Interviewer: The target is the flavin prenyltransferase UbiX from Eubacteriales, with this sequence: MRIILGITGASGAVYGITLLEQLKLSGIETHLILSPWAAKTIALETRWTPEQVMALASYSYTANDLAAPVASGSFMHQGMVIAPCSMKTLASIAWGYSDNLITRAADVTIKERRPLILMIRETPLSAIHLENMLKLARLGVIIMPPVPSFYQHPETIEDLVLQTTGRVLDLLGIENSLVKRWGGTR

The starting design is an 88-residue minibinder: GSRRGAGRRGGMTRAEQRRLDAKLLVWFVRDLDATIENAERIAEELVEAADSDGEEFERLLAHLQFTVEIVVDLAELIVDYIEAVRAR

Computed backbone of the complex, before any changes:
């Protein structure tokens, strides 16, 4: 199983890194694309370097590598996630501006009718943001802001991040134990 | 409390940190250059579209504006990163 992961410069690189770690633990072939804003956030605000994050993936690319295989419709994969997804990346995808590797891979993913999940991390949202999200939702793109669920009794920030990660894995059809199941009280 | 800004991976030397910073700045400048080249291509398409239907011209103009706004944001990224490096 192949998953493309884009990490952009919205606050919350931890969501992308945690998802990448969980995909690796599940034995998933990951293709990671970092934006320069994500690289800055990782370098300045985490214990990771961008090189260390890229080493977690099976394959990794910078956002200006337009010759990469993930830019092609003939590259078979089972879904793409952008986590976090910046408002500029949202706008680029909504308007068909495929000017970097993340937005190009997303455009191909939509065109080939494969799952695309955008983890939106922006508040408050403008009408322009909402219009872009609606346009993509109508194309079948999953708009998934990381809204916490408290009924699972989270105790830490990490618990909230894992909860969100588990929802992403569910949407991708990847077996996991990160999300409490309805009717499954084990 | 004062350990919130503790060194990256707890063991990176100053020389290793400078090497990381330099590599990232090269990456950021290359992305800026690539984005400027894209803006140039769009602007050249505007010239070719000037005699066509106004809808294509307006679409290209919106695309150019969006791309140039990314150029501005990349320049700000680079300045912000340099400031963070200098504050170390």
């Amino acid at each position: 199983m192949r998953i493309i992961l884009g990490i952009t410069g919205a606050s919350g690189a931890v969501y992308g890194i945690t998802l990448l770690e969980q995909l690796k633990l599940s034995g998933i072939e990951t293709h990671l694309i970092l934006s320069p804003w994500a690289a800055k956030t990782i370098a300045l605000e985490t214990r990771w370097t961008p090189e260390q994050v890229m080493a977690l993936a099976s394959y990794s690319y910078t956002a200006n590598d337009l010759a990469a295989p993930v830019a092609s419709g003939s590259f078979m994969h089972q879904g793409m996630v952008i986590a976090p997804c910046s408002m500029k990346t949202l706008a680029s995808i909504a308007w068909g501006y495929s000017d970097n590797l993340i937005t190009r891979a997303a455009d191909v993913t939509i065109k080939e009718r494969r799952p695309l999940i955008l983890m939106i991390r922006e508040t408050p949202l403008s009408a322009i943001h909402l219009e872009n999200m609606l346009k993509l939702a109508r194309l079948g793109v999953i708009i998934m802001p990381p809204v916490p669920s408290f009924y699972q009794h989270p105790e830490t920030i990490e618990d909230l991040v894992l909860q969100t990660t588990g929802r992403v894995l569910d949407l991708l059809g990847i077996e996991n134990s990160l999300v409490k199941r309805w009717g499954g009280t084990r | 409390g004062s350990r919130r800004g503790a060194g990256r991976r707890g063991g990176m030397t100053r020389a290793e940190q400078r090497r990381l910073d330099a590599k990232l700045l090269v990456w950021f400048v290359r992305d800026l250059d690539a984005t400027i080249e894209n803006a140039e291509r769009i602007a050249e398409e505007l010239v070719e579209a000037a005699d066509s239907d106004g809808e294509e011209f307006e679409r290209l103009l919106a695309h150019l504006q969006f791309t140039v706004e990314i150029v501005v944001d990349l320049a700000e990224l680079i300045v912000d990163y340099i400031e963070a490096v200098r504050a170390r």

How does it sit?

Designer: Every structure and outcome here is a computed prediction, with nothing measured at the bench. Two binder helices lie against the target. From the first, Trp27 and Phe28 cover a patch around target Pro36 and Ala39. From the second, Leu74 and Leu77 meet target Pro36 and Trp37, while His63 and Phe66 lean on target Tyr97. Binder Asp73 and Asp80 form salt bridges with target Lys88 and Lys40, respectively.

Interviewer: Call the best design so far the template. What happens with the binder substitutions Asp31His + Ile70Thr?

Designer: Asp31, in the first helix, touches target Pro36 and hydrogen-bonds to Asn64. Ile70, in the second, grazes target Trp37 and Lys88. The calculation favors this candidate, which becomes the template. His31 loses the hydrogen bond but adds packing against target Ala63, while Thr70 stays in light contact. Removing a partly buried charge may help, though neither substitution is isolated.

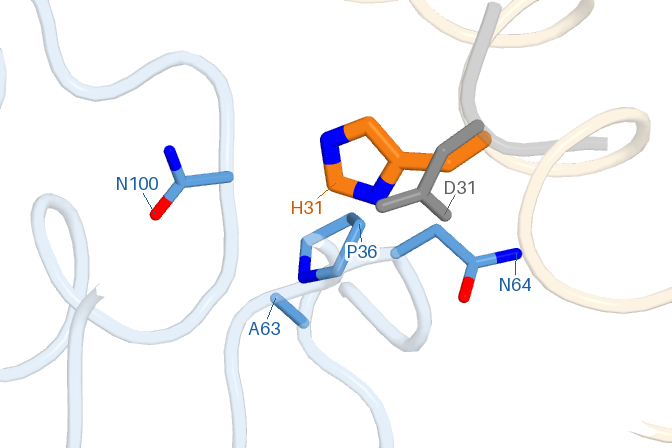
Asp31His is shown with the old side chain gray, the new one orange, and target Pro36, Ala63 and Asn64 blue. These views use one predicted model apiece and draw its polar contacts as dashes; a bond that most other predictions lack is treated as absent in the text.

Interviewer: What about Arg8Tyr + Leu20His + Trp27Gln + Asp73Glu?

Designer: Arg8, in the binder's opening loop, brushes target Arg47, Trp48 and Gln52. In the first helix, Leu20 meets target Thr49, and Trp27 covers target Leu34, Ser35, Ala39 and Thr62. Asp73 pairs with target Lys88. This candidate is far inferior by the score. It has no reliable placement, so blaming the lost aromatic ring is only a guess.

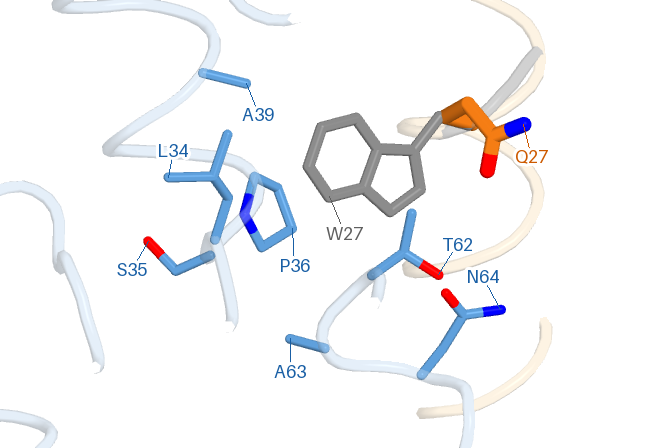
Trp27Gln is overlaid on the template's pose beside target Leu34, Ser35, Ala39 and Thr62.

Interviewer: And Arg8Ser + Arg30Gln + His63Met + Phe66Tyr?

Designer: Arg8 is peripheral, and first-helix Arg30 just reaches target Asn64. His63 touches target Tyr97 and hydrogen-bonds to Asp99, while Phe66 rests on target Lys88, Ser92 and Tyr97. The calculation strongly disfavors the set. Gln30 gains a backbone hydrogen bond with target Asn64, and Tyr66 bonds to target Ser92, but Met63 and binder Asn38 both lack their former bonds to target Asp99. Those losses may outweigh the gains.

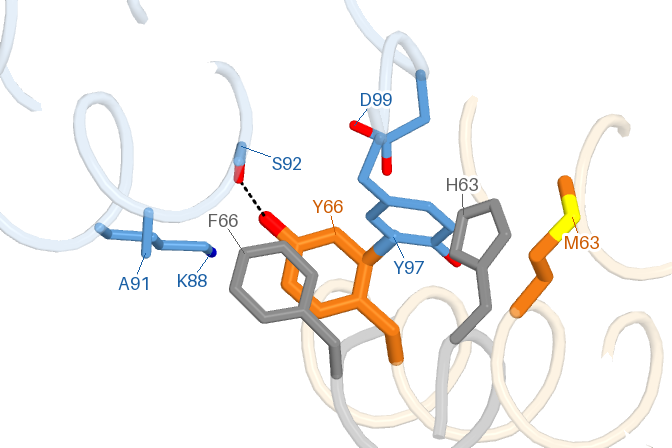
Phe66Tyr and His63Met appear with target Lys88, Ser92, Tyr97 and Asp99.

Interviewer: How does Asn38Lys + His63Ile fare?

Designer: Both original residues, one from each helix, hydrogen-bond to target Asp99. By the score, the candidate is greatly inferior, and its position is uncertain. Lysine might seem a natural partner for aspartate, but this site may depend more on hydrogen-bond geometry, and isoleucine's side chain offers no donor.

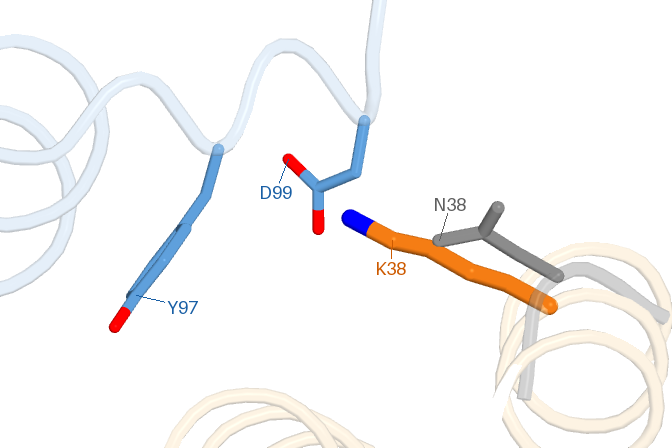
Asn38Lys is shown near target Tyr97 and Asp99.

Interviewer: What comes of Arg8Lys + Leu24Met + Ala34Gly + Phe66Tyr?

Designer: Arg8 and Phe66 sit as before. In the first helix, Leu24 meets target Pro50 and Ala34 skims target Asn64. The combination is heavily disfavored by the calculation. Met24 adds contact with target Ala39, and Tyr66 again bonds to target Ser92, but binder Asn38 shifts to the backbone of target Asp99. Both Tyr66 candidates disturb that pairing, so the hydroxyl may displace the binder. Glycine could also destabilize the helix.

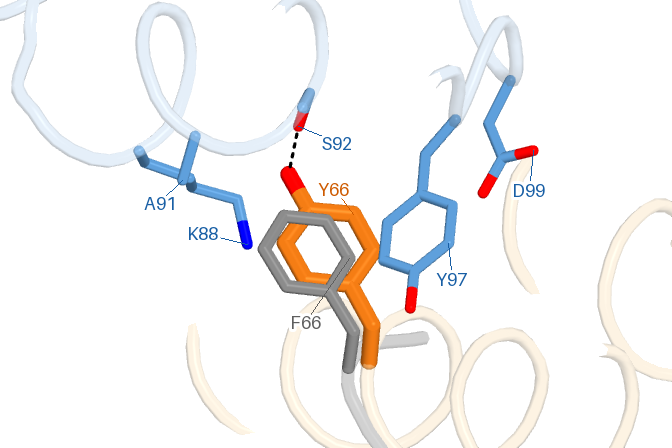
Phe66Tyr is drawn among target Lys88, Ser92, Tyr97 and Asp99.

Interviewer: Suppose the substitutions are Ala62Ser + Phe66Leu?

Designer: Ala62 lightly touches target Tyr97, one helical turn from where Phe66 spans target Lys88, Ser92 and Tyr97. The result is inferior by the score. Ser62 adds no contact, and Leu66 keeps only target Tyr97, suggesting that leucine cannot cover what the flat ring does.

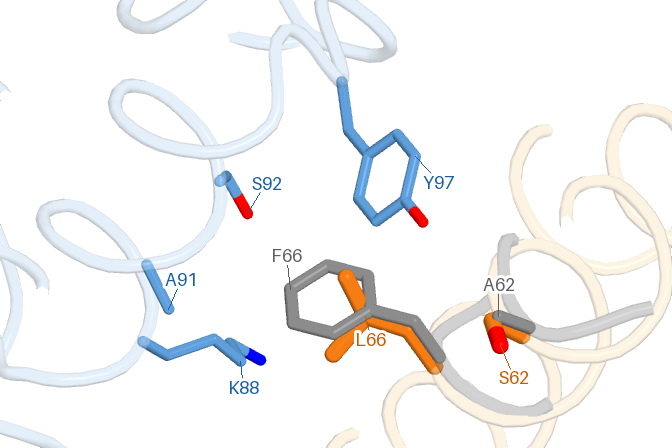
Phe66Leu and Ala62Ser appear beside target Lys88, Ala91, Ser92 and Tyr97.

Interviewer: And Arg3Glu + Gly7Asn + Phe66Leu + Leu77Phe?

Designer: In the loop, Arg3 and Gly7 graze target Glu158 and Trp48, respectively. Phe66 covers its usual patch, and Leu77 nestles against target Pro36, Trp37 and Lys40. The calculation strongly disfavors this candidate and finds no dependable pose. Crowding at position 77 could compound the loss of the ring at 66.

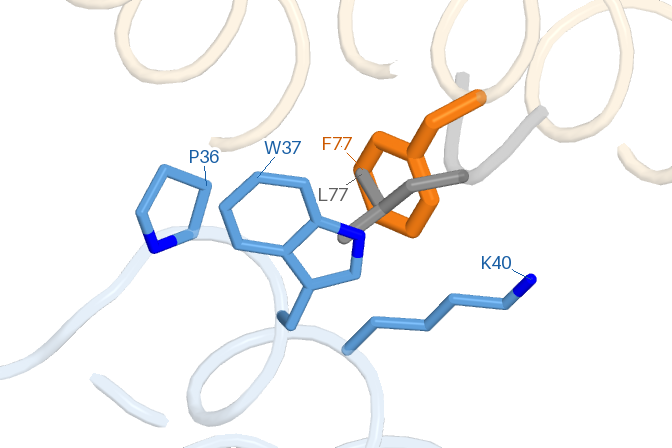
Leu77Phe is shown with target Pro36, Trp37 and Lys40.

Interviewer: What does Leu20Tyr + Asn38His do?

Designer: Leu20 lies against target Thr49, and Asn38 bonds to target Asp99. The pair is disfavored by the calculation. His38 keeps that bond, binder Thr67 adds another, and Tyr20 bonds to target Thr49 and the backbone of Glu51. Binder Lys23 loses its salt bridge to target Glu51, but with so much gained, the contacts do not clearly explain the result.

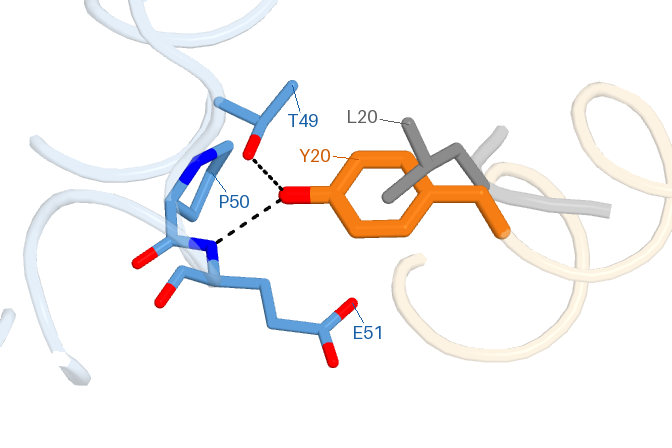
Leu20Tyr appears alongside target Thr49, Pro50 and Glu51.

Interviewer: How about Gly7Val + Trp27Leu?

Designer: Gly7 skims target Trp48, while Trp27 fills the site by target Ala39 and Thr62. The candidate proves far inferior by the score, with no trustworthy placement. Hydrophobicity alone may be insufficient at position 27, although valine could also restrict the loop.

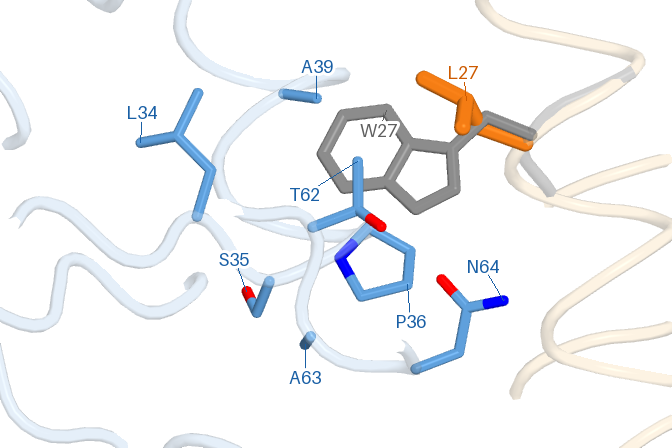
Trp27Leu is laid onto the template's pose near target Leu34, Ala39 and Thr62.

Interviewer: And Arg8Tyr + Trp27Gln on their own?

Designer: Arg8 has only glancing contacts around target Arg47, whereas Trp27 packs broadly around target Ala39. The calculation disfavors them by a wide margin, leaving the pose unresolved. The earlier substitutions at 20 and 73 are therefore unnecessary for a large drop, and losing the ring at 27 seems the likelier cause.

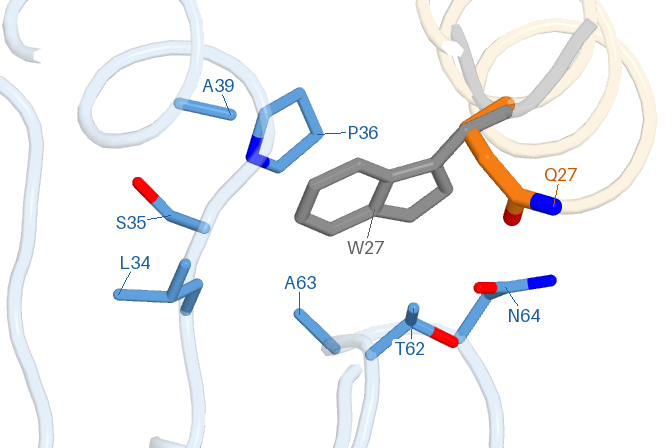
Trp27Gln is superimposed on the template's pose with target Leu34, Pro36, Ala39 and Thr62.

Interviewer: Where does Ala6Arg + Asn38Asp + Thr70Ser + Tyr81Leu land?

Designer: Loop residue Ala6 brushes target Trp48, Asn38 bonds to target Asp99, and Thr70 grazes target Trp37 and Lys88. Tyr81, late in the second helix, rests on target Leu44. This set is much inferior by the score and cannot be placed reliably. Repulsion between Asp38 and target Asp99 is plausible, as is poorer packing at 81.

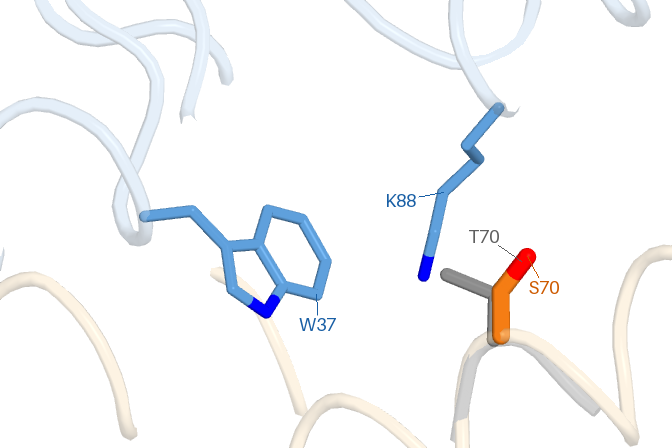
Thr70Ser is overlaid on the template's pose beside target Trp37 and Lys88.

Interviewer: What of Arg8Trp + Tyr81Ile?

Designer: Arg8 sits loosely by target Arg47, and Tyr81 covers target Leu44. The calculation sharply disfavors the pair, and no clear pose emerges. Isoleucine may lack the reach of tyrosine, but the bulky tryptophan could also be responsible.

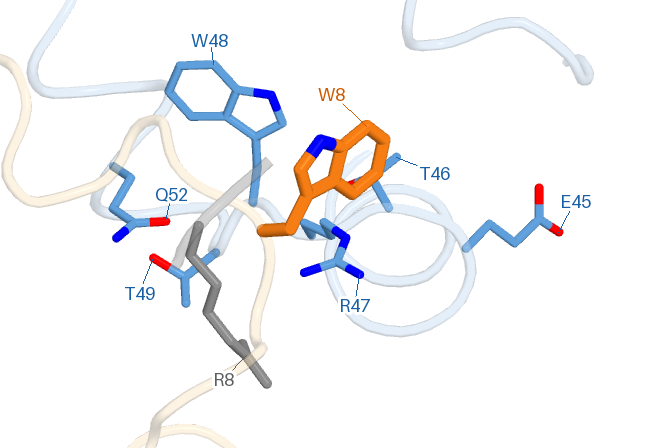
Arg8Trp is laid onto the template's pose near target Arg47, Trp48 and Gln52.

Interviewer: And Arg9Lys + Trp27Tyr?

Designer: In the template, loop residue Arg9 has no lasting contact, and Trp27 lies on target Leu34, Ser35, Ala39 and Thr62. This candidate is far superior by the score and becomes the template. Lys9 hydrogen-bonds to the target backbone at Ala43 and Thr46, pairs backbone to backbone with Arg47, and packs along Arg47 to Thr49. Tyr27 retains aromatic packing and bonds to the target backbone at Leu34 and Ala63. Both seem to satisfy exposed backbone groups, so the credit cannot be assigned to either alone.

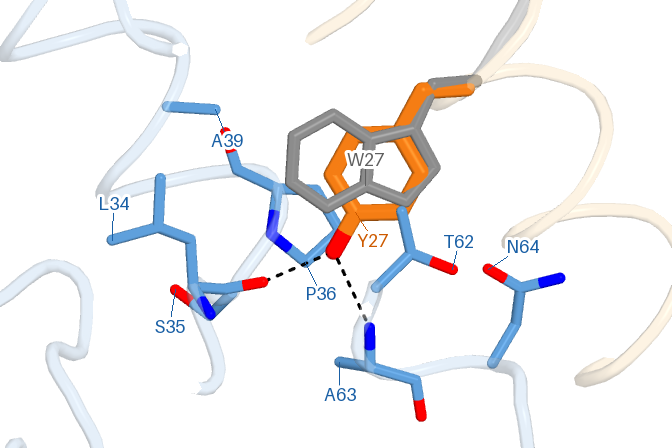
Trp27Tyr is drawn with target Leu34, Pro36, Ala39, Thr62 and Ala63.

Interviewer: How does Arg8Phe + Phe28Glu compare?

Designer: Arg8 now makes a backbone hydrogen bond with target Gln52 but lies near the like charge of target Arg47. Phe28 presses on target Pro36 and Lys40. The calculation strongly disfavors the change and yields no convincing pose. Glutamate could in principle pair with lysine, but this spot probably needs nonpolar packing.

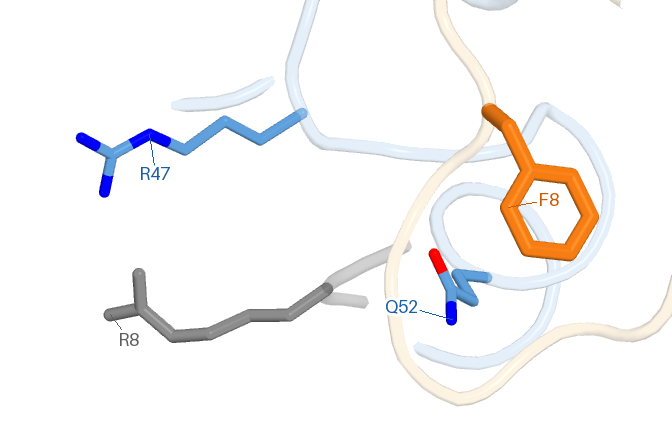
Arg8Phe is superimposed on the template's pose beside target Arg47 and Gln52.

Interviewer: What about Arg8Tyr + Gly10Glu + Leu20Ser + His31Ser?

Designer: Arg8 remains near target Arg47, and loop residue Gly10 has no steady partner. Leu20 meets target Thr49, and His31 touches target Pro36, Ala63 and Asn64. The calculation favors this candidate, making it the template. Ser31 hydrogen-bonds to target Asn64, Ser20 grazes target Glu51, and neither Tyr8 nor Glu10 holds a contact. The Lys23 salt bridge disappears, as do Lys9's backbone pairing with target Arg47 and Asn38's packing on target Asp99. The new bond and reduced charge repulsion may compensate.

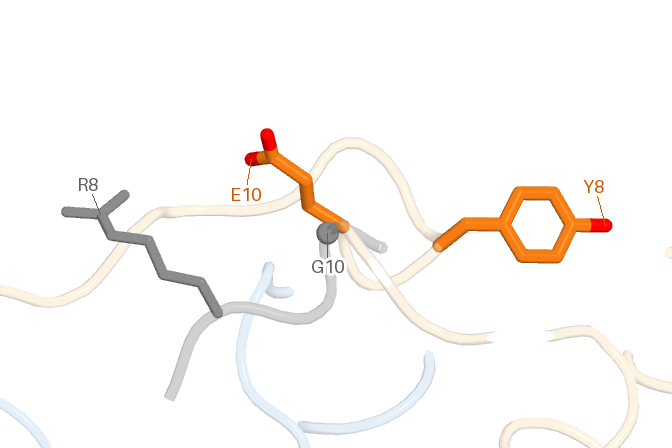
Arg8Tyr and Gly10Glu are shown with the old binder laid onto the new pose and no target residue close enough to draw.

Interviewer: Which design is best overall?

Designer: That one, which is far superior to the start by the score. It carries Arg8Tyr + Arg9Lys + Gly10Glu + Leu20Ser + Trp27Tyr + Asp31Ser + Ile70Thr, giving this sequence: GSRRGAGYKEGMTRAEQRRSDAKLLVYFVRSLDATIENAERIAEELVEAADSDGEEFERLLAHLQFTVETVVDLAELIVDYIEAVRAR

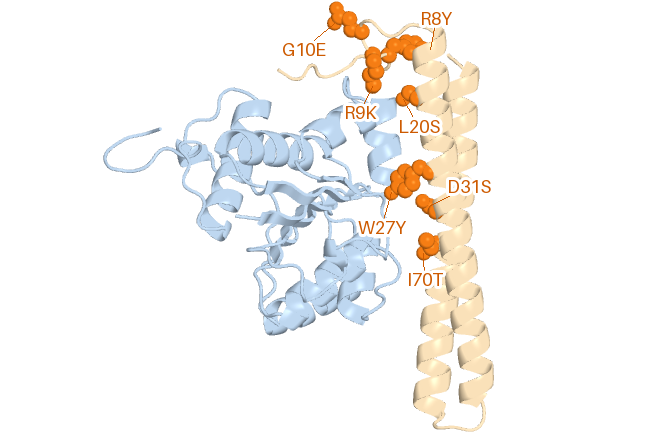
The final complex has the target pale blue, the binder pale orange, and side chains that differ from the start as orange spheres.

Interviewer: So what does this target want from a binder?

Designer: The predictions favor a nonpolar center edged with hydrogen bonds. Binder Phe28, Leu74 and Leu77 surround target Pro36, Phe66 covers target Tyr97, and Tyr81 meets target Leu44. Tyrosine at 27 and lysine at 9 reach the target's backbone. Among the other polar positions, Ser31 bonds to target Asn64, His63 to target Asp99 and Thr70 to target Lys88, while aspartates at 73 and 80 pair with the target's lysines.

The calculation disfavors candidates that remove the rings at 27, 28, 66 or 81, add a hydroxyl at 66, or replace Asn38 or His63. Those substitutions always come with others, so each warning is an inference. Position 20 can do without a large side chain, and extra contacts alone do not ensure better predicted binding.